User: A loop glycine, with no side chain to cover its backbone, sits amid the site a nanobody meets on PTS sugar transporter subunit IIB from Aerococcus christensenii. What surrounds it?

Target: MIHIILACAAGMSTSMLVTQMQKAAKTQEEEVSIRAISTSEIDHVVATEKVDLILLGPQVKYQEKTIKERVQSQGVPVAVIAMSDYGRMDGKAVLKAALQMIKG

Starting nanobody: QVQLQESGGGLVQAGGSLRLSCAASGITISDNALAWYRQTPGKQRERIAIIREYGFTYYVDSVKGRFTISRDDAKNTMYLQMNSLIPEDTAVYYCNLIAFPYGLATNFWGRGTQVTVSS

The predicted pose of the binder on its target:
Amino acid sequence: MIHIILACAAGMSTSMLVTQMQKAAKTQEEEVSIRAISTSEIDHVVATEKVDLILLGPQVKYQEKTIKERVQSQGVPVAVIAMSDYGRMDGKAVLKAALQMIKG
Amino acid sequence: QVQLQESGGGLVQAGGSLRLSCAASGITISDNALAWYRQTPGKQRERIAIIREYGFTYYVDSVKGRFTISRDDAKNTMYLQMNSLIPEDTAVYYCNLIAFPYGLATNFWGRGTQVTVSS
């Protein structure tokens, strides 16, 4: 099972995009676990749970370099969700891009 | 009953190459993350490379471009190709497997293999 984490700033939520990604995964019969956390939780989650990809909300793009430096050294790729996909809540497009980054 | 066994260490001159192997038994590597660590006397073990079950790799800056981690899931074996070796690469190299059998990270370790790079 592939484990995807969406992360955004405290007080902001990607929960609706997560729901749309989960719907797309079910429709396509993909075995994925998708959930949202705050960016402040990333280090703890990566240290304690299986994570295959971190997706950052576009609002925290300014943190991308710092988060990559901490997280990719633990074997977890990090990417930022495209602003257009986020704005449209395009769970299918985000899921497709995520699986391509994990599987290649 | 899980065992990781490193091989391929030894003495090599600076500029040379070595290939380390890590054979696993008692566990299949195909669903698990694998890493190489190294340790010099008096220092903590350092993770130098990791390879995920889906193919993502990461290298620390000191080995990036010189070392290549790979896996052969059919042979249940991980490799480290070490090129352009320098005396600073002298260390004991450890194989590491990270499994999540019940959602908790469980680490397995090899006994280590010595790599010595002479000038």

Model: The structures and binding outcomes here all come from prediction, and none from experiment. Numbering runs sequentially along each chain, not by an antibody scheme.

That glycine is the target's G75, following helical Q72, S73 and Q74. Binder CDR2 covers this stretch and reaches target I2, K50, D52 and I102. The binder's framework R47 hydrogen-bonds to target S73 and Q74, while its CDR3 F100 rests on target E49 and K50. Each round substitutes binder residues in the baseline, the best design so far.

User: What do R52->E, Y58->D and F100->L do together?

Model: Predicted binding is far weaker, with no reliable pose. Binder R52 forms a salt bridge with target D52, which glutamate would probably repel. The rings lying on target Q72 and S73 and on E49 and K50 also go, so no single cause stands out.

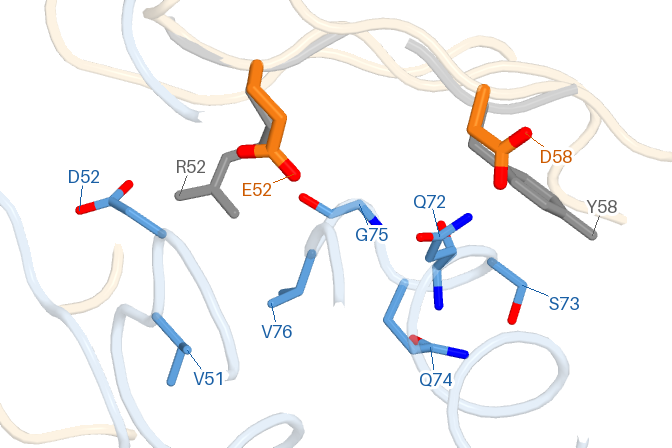
R52->E and Y58->D overlaid on the earlier pose near target D52, Q72 and S73, with old side chains gray, new ones orange and target residues blue. Only one of the repeated predictions is pictured each time, with dashes for its possible hydrogen bonds; the text follows the consensus of the predictions, so the two can differ.

User: And Y54->L?

Model: It ranks much worse, and the binder cannot be placed confidently. The CDR2 tyrosine lies against target I2, D52 and I102. Leucine is hydrophobic too, but may lack the breadth to span them.

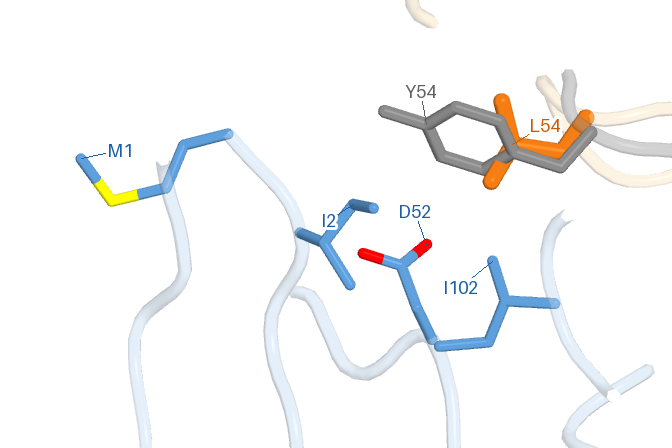
Y54->L beside target I2, D52 and I102.

User: What about I50->N?

Model: Computed binding drops sharply, leaving no dependable pose. Binder I50, in CDR2, sits against target G75, and a polar amide may be a poor cover for that backbone.

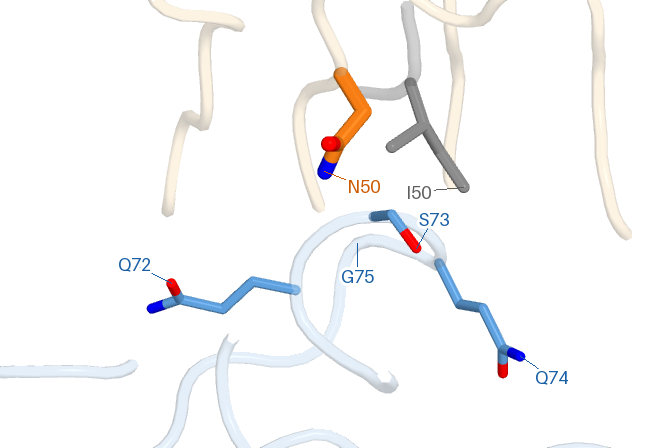
I50->N near target S73, Q74 and G75.

User: How does A105->R fare?

Model: It is computed to be favorable and joins the baseline. The CDR3 alanine grazes target T48, whereas arginine brushes V46, A47 and Q74. Binder R47 also gains packing on target Q74. The extra reach may help, though such light contacts explain little.

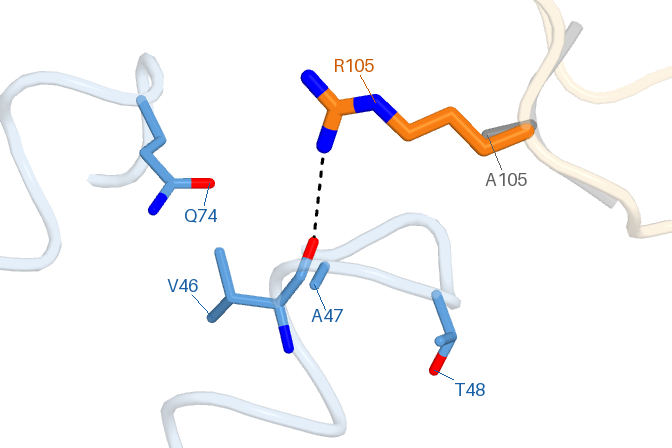
A105->R with target V46, A47, T48 and Q74.

User: What happens with I50->T?

Model: Predicted binding is much weaker. Threonine still touches target G75, but binder F56 loses target Q72. In these surroundings, the smaller side chain may support the neighboring ring less well.

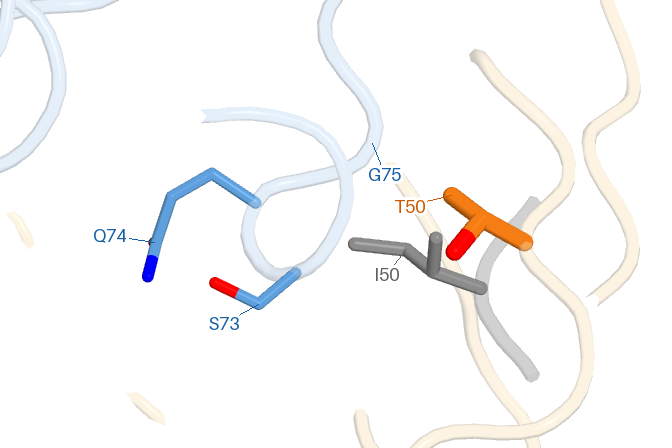
I50->T beside target S73, Q74 and G75.

User: And I50->T with E53->R and Y58->W?

Model: The trio ranks far worse and has no trustworthy pose. Binder E53, in CDR2, pairs with target K50 while lying near the like-charged D52, and arginine reverses that charge. Since I50->T is already unfavorable alone, this says little about the other two.

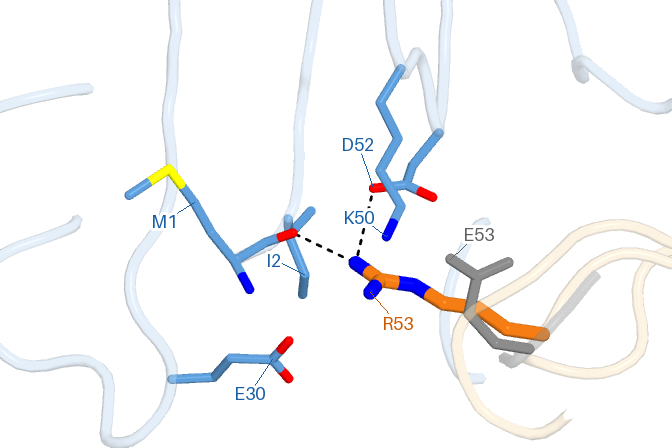
E53->R near target M1, K50 and D52.

User: What about A33->V with Y58->W?

Model: Computed binding goes up, and both carry forward. Neither CDR1 residue at 33 contacts the target steadily. Tryptophan lies on target Q72 and S73 as tyrosine does, perhaps covering them more broadly. Binder R47 stops packing on target Q74, and binder Y54 leaves target I2, so the contacts don't account for the gain.

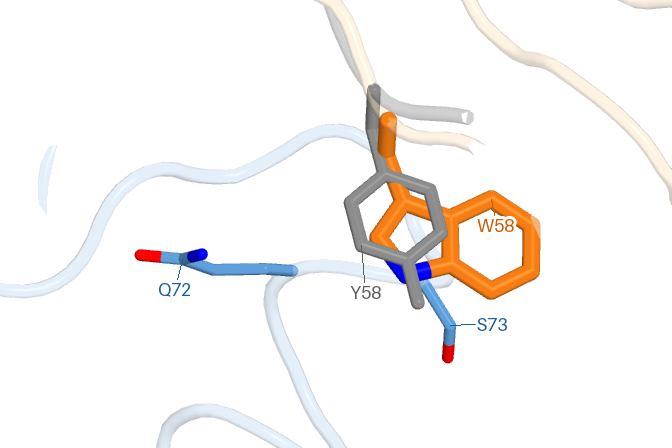
Y58->W against target Q72 and S73.

User: What does E53->R do alone?

Model: It is computed to be strongly unfavorable. The salt bridge to target K50 disappears, and arginine finds no stable partner. Binder R52 loses its hydrogen bond to target V51 and its packing on G75, although binder I50 gains target S73 and Y54 gains target K103. Adjacent arginines may compete for one spot.

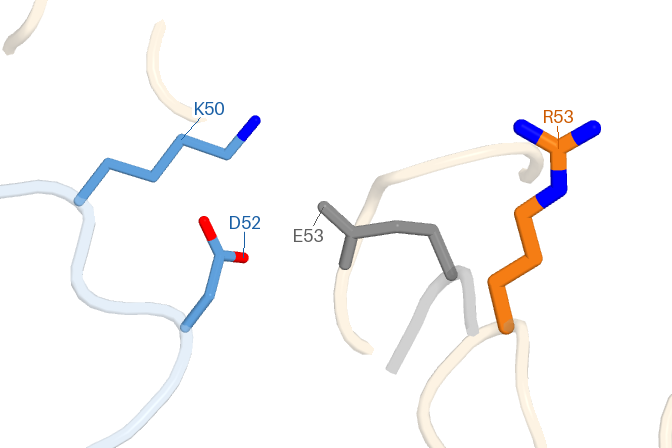
E53->R beside target K50 and D52.

User: And I50->T, R52->A and E53->R together?

Model: This ranks better, and all three enter the baseline. Alanine gives up R52's salt bridge and hydrogen bonds but sits on target G75. Binder R53 takes over the bridge to target D52 and bonds to the M1 backbone, despite the nearby positive K50. Binder T50 leaves target G75 and hydrogen-bonds to the S73 backbone. Binder R47 trades a bond to target Q74 for another to S73, while Y54 regains target I2 and R105 packs on target A47.

Two substitutions that rank worse alone thus belong to a favorable set, plausibly because removing R52 makes room for R53.

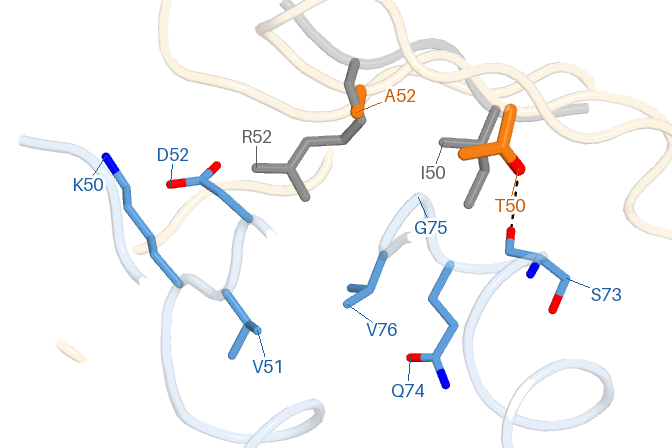
R52->A and I50->T near target D52, S73, Q74 and G75.

User: How about A52->V with R53->W?

Model: Computed binding falls steeply. Valine stays on target G75, and tryptophan packs on target I2 and I102 and hydrogen-bonds to D52, but the salt bridge is gone. Binder T50 loses target Q74, and Y54 shifts from target I2 toward P77. New backbone bonds to target K50 and D52 apparently do not offset the lost charge or added bulk.

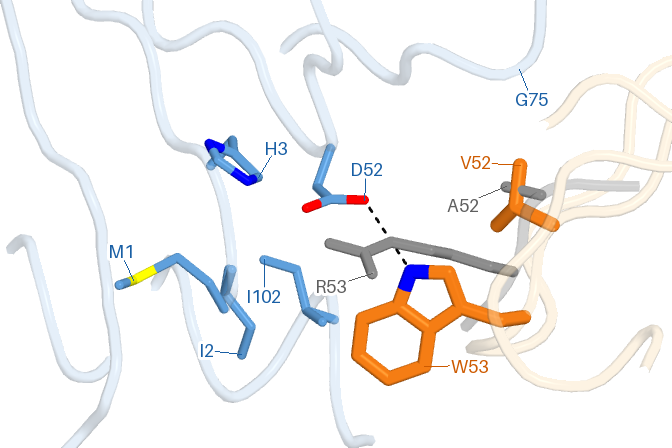
R53->W and A52->V among target I2, D52, G75 and I102.

User: What of D31->H, F100->T and G103->L?

Model: They rank much worse. Binder F100 spreads across target T48, E49 and K50, while threonine only skims K50. Histidine loses D31's faint touch on target K50, and position 103 grazes target T48 either way. The missing ring is the likeliest cause, though it is not isolated.

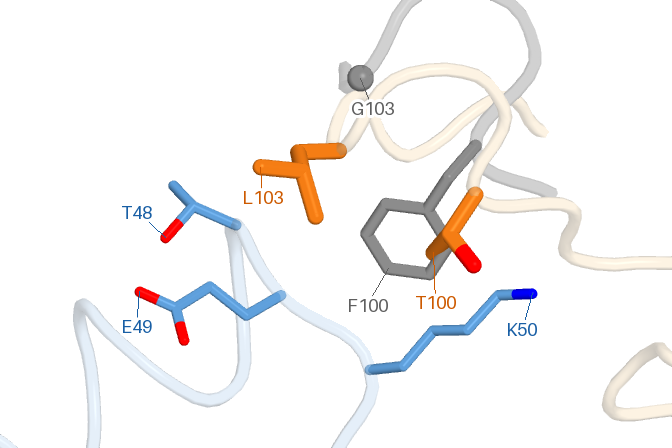
F100->T and G103->L by target T48, E49 and K50.

User: And V33->Y with F56->P?

Model: Predicted binding is far weaker, and the pose becomes uncertain. Binder F56 covers target Q72, G75, V76 and P77. Proline cannot match that ring and may bend CDR2. Tyrosine could also crowd position 33, where valine just reaches target Q74.

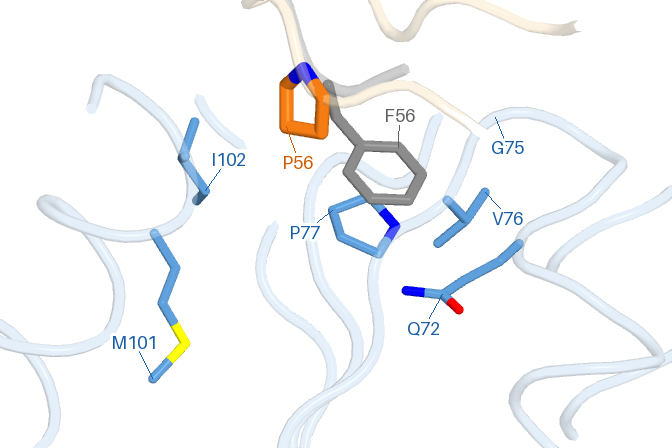
F56->P near target Q72, G75, V76 and P77.

User: What comes of T50->N, R53->N and F100->T?

Model: The set is computed to be very unfavorable, with no convincing pose. It alters the residue bonded to target S73, removes the charge facing target D52 and takes the ring off target T48 through K50. Any of these could matter.

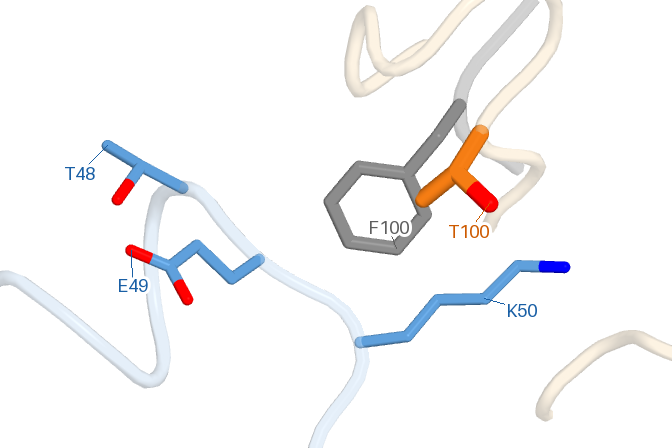
F100->T overlaid on the earlier pose by target T48, E49 and K50.

User: How do T50->I and Y54->R fare?

Model: Computed binding goes down a long way. Isoleucine packs on target Q74 and G75 but cannot make threonine's bond to S73. Arginine keeps target I2 and I102, yet loses D52 despite its opposite charge. Binder R53 gains packing on target K50, but A52 leaves target G75, R105 leaves target A47 and R47 loses a bond to target S73, suggesting a broadly loosened fit.

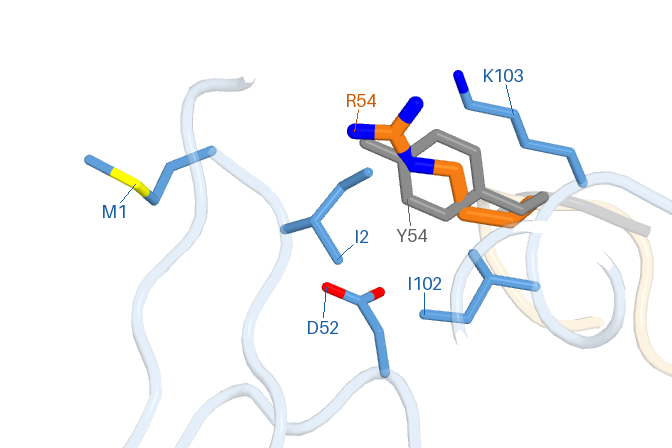
Y54->R with target I2, D52 and I102.

User: What about F56->V with G103->H?

Model: The pair ranks far worse. Valine keeps only target P77, losing Q72, G75 and V76, while histidine grazes target T48 just as glycine does. This suggests that position 56 needs a broad side chain.

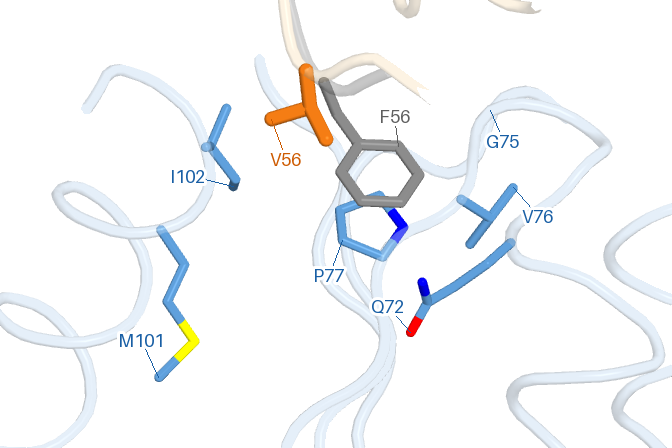
F56->V beside target Q72, G75, V76 and P77.

User: And R53->Y, Y54->F and F56->H?

Model: Predicted binding is much weaker, without a settled pose. The binder loses its salt bridge to target D52 and the hydroxyl of Y54, and a smaller, more polar ring replaces the one over target V76 and P77. Their separate effects are unknown.

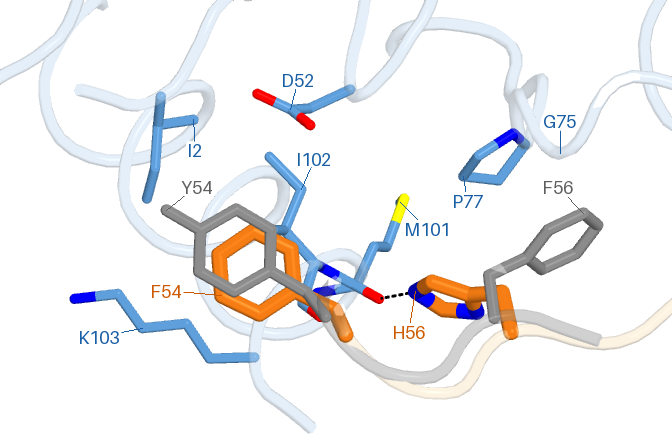
Y54->F and F56->H near target I2, D52, P77 and I102.

User: What do T50->I, R53->S and R105->A do?

Model: They rank worse. Isoleucine again trades target S73 for G75, and serine hydrogen-bonds to target K50 instead of bridging to D52. Alanine exchanges target A47 and Q74 for packing and a backbone bond at T48. Binder R47 shifts toward target Q74, and A52 leaves target G75. The new bonds seem not to repay the losses.

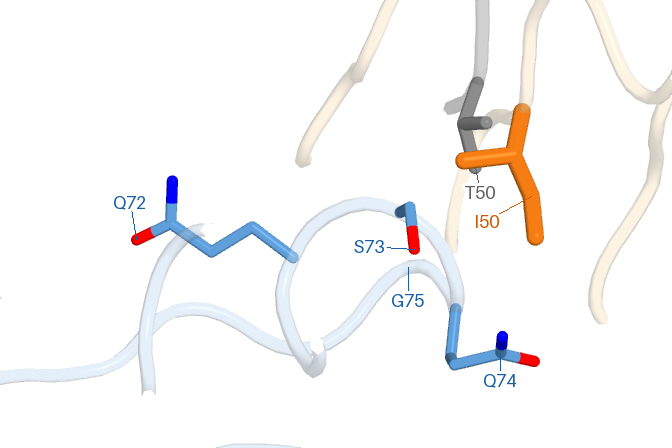
T50->I beside target S73, Q74 and G75.

User: Which design is best overall?

Model: The baseline carrying A33->V, I50->T, R52->A, E53->R, Y58->W and A105->R. It ranks far better than the start, and its predicted interface is confident.

Final nanobody: QVQLQESGGGLVQAGGSLRLSCAASGITISDNVLAWYRQTPGKQRERIATIARYGFTWYVDSVKGRFTISRDDAKNTMYLQMNSLIPEDTAVYYCNLIAFPYGLRTNFWGRGTQVTVSS

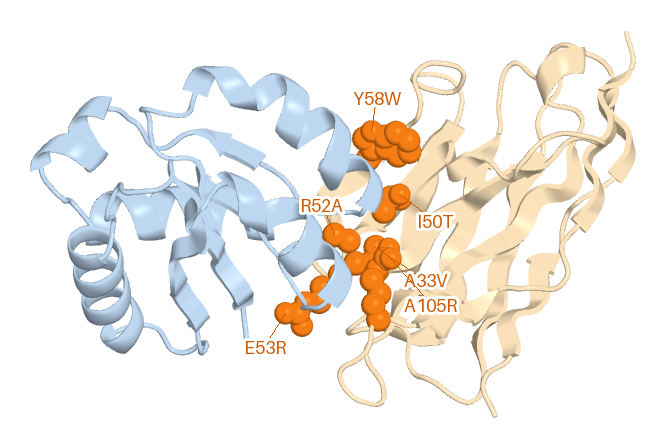
The final complex, with the target pale blue, the binder pale orange and side chains that differ from the start as orange spheres.

User: So what does this target want from a binder?

Model: The predictions favor broad rings on the binder: Y54 over target I2, D52 and I102, F56 over target G75 through P77, W58 on target Q72 and S73, and F100 along target T48 through K50. Only position 54 is changed in isolation, so the case for the others is less direct.

They also favor a single CDR2 arginine paired with target D52, best as binder R53 alongside a small A52 on target G75 and a T50 bonded to target S73. Binder R47 adds hydrogen bonds to S73, and a long R105 reaches target A47 and Q74.

They weigh against shrinking the rings, asparagine at binder position 50, arginines at both 52 and 53, and leaving target D52 without a positive partner. Binder positions 50, 52 and 53 are best chosen together, since the predicted value of one depends on its neighbors.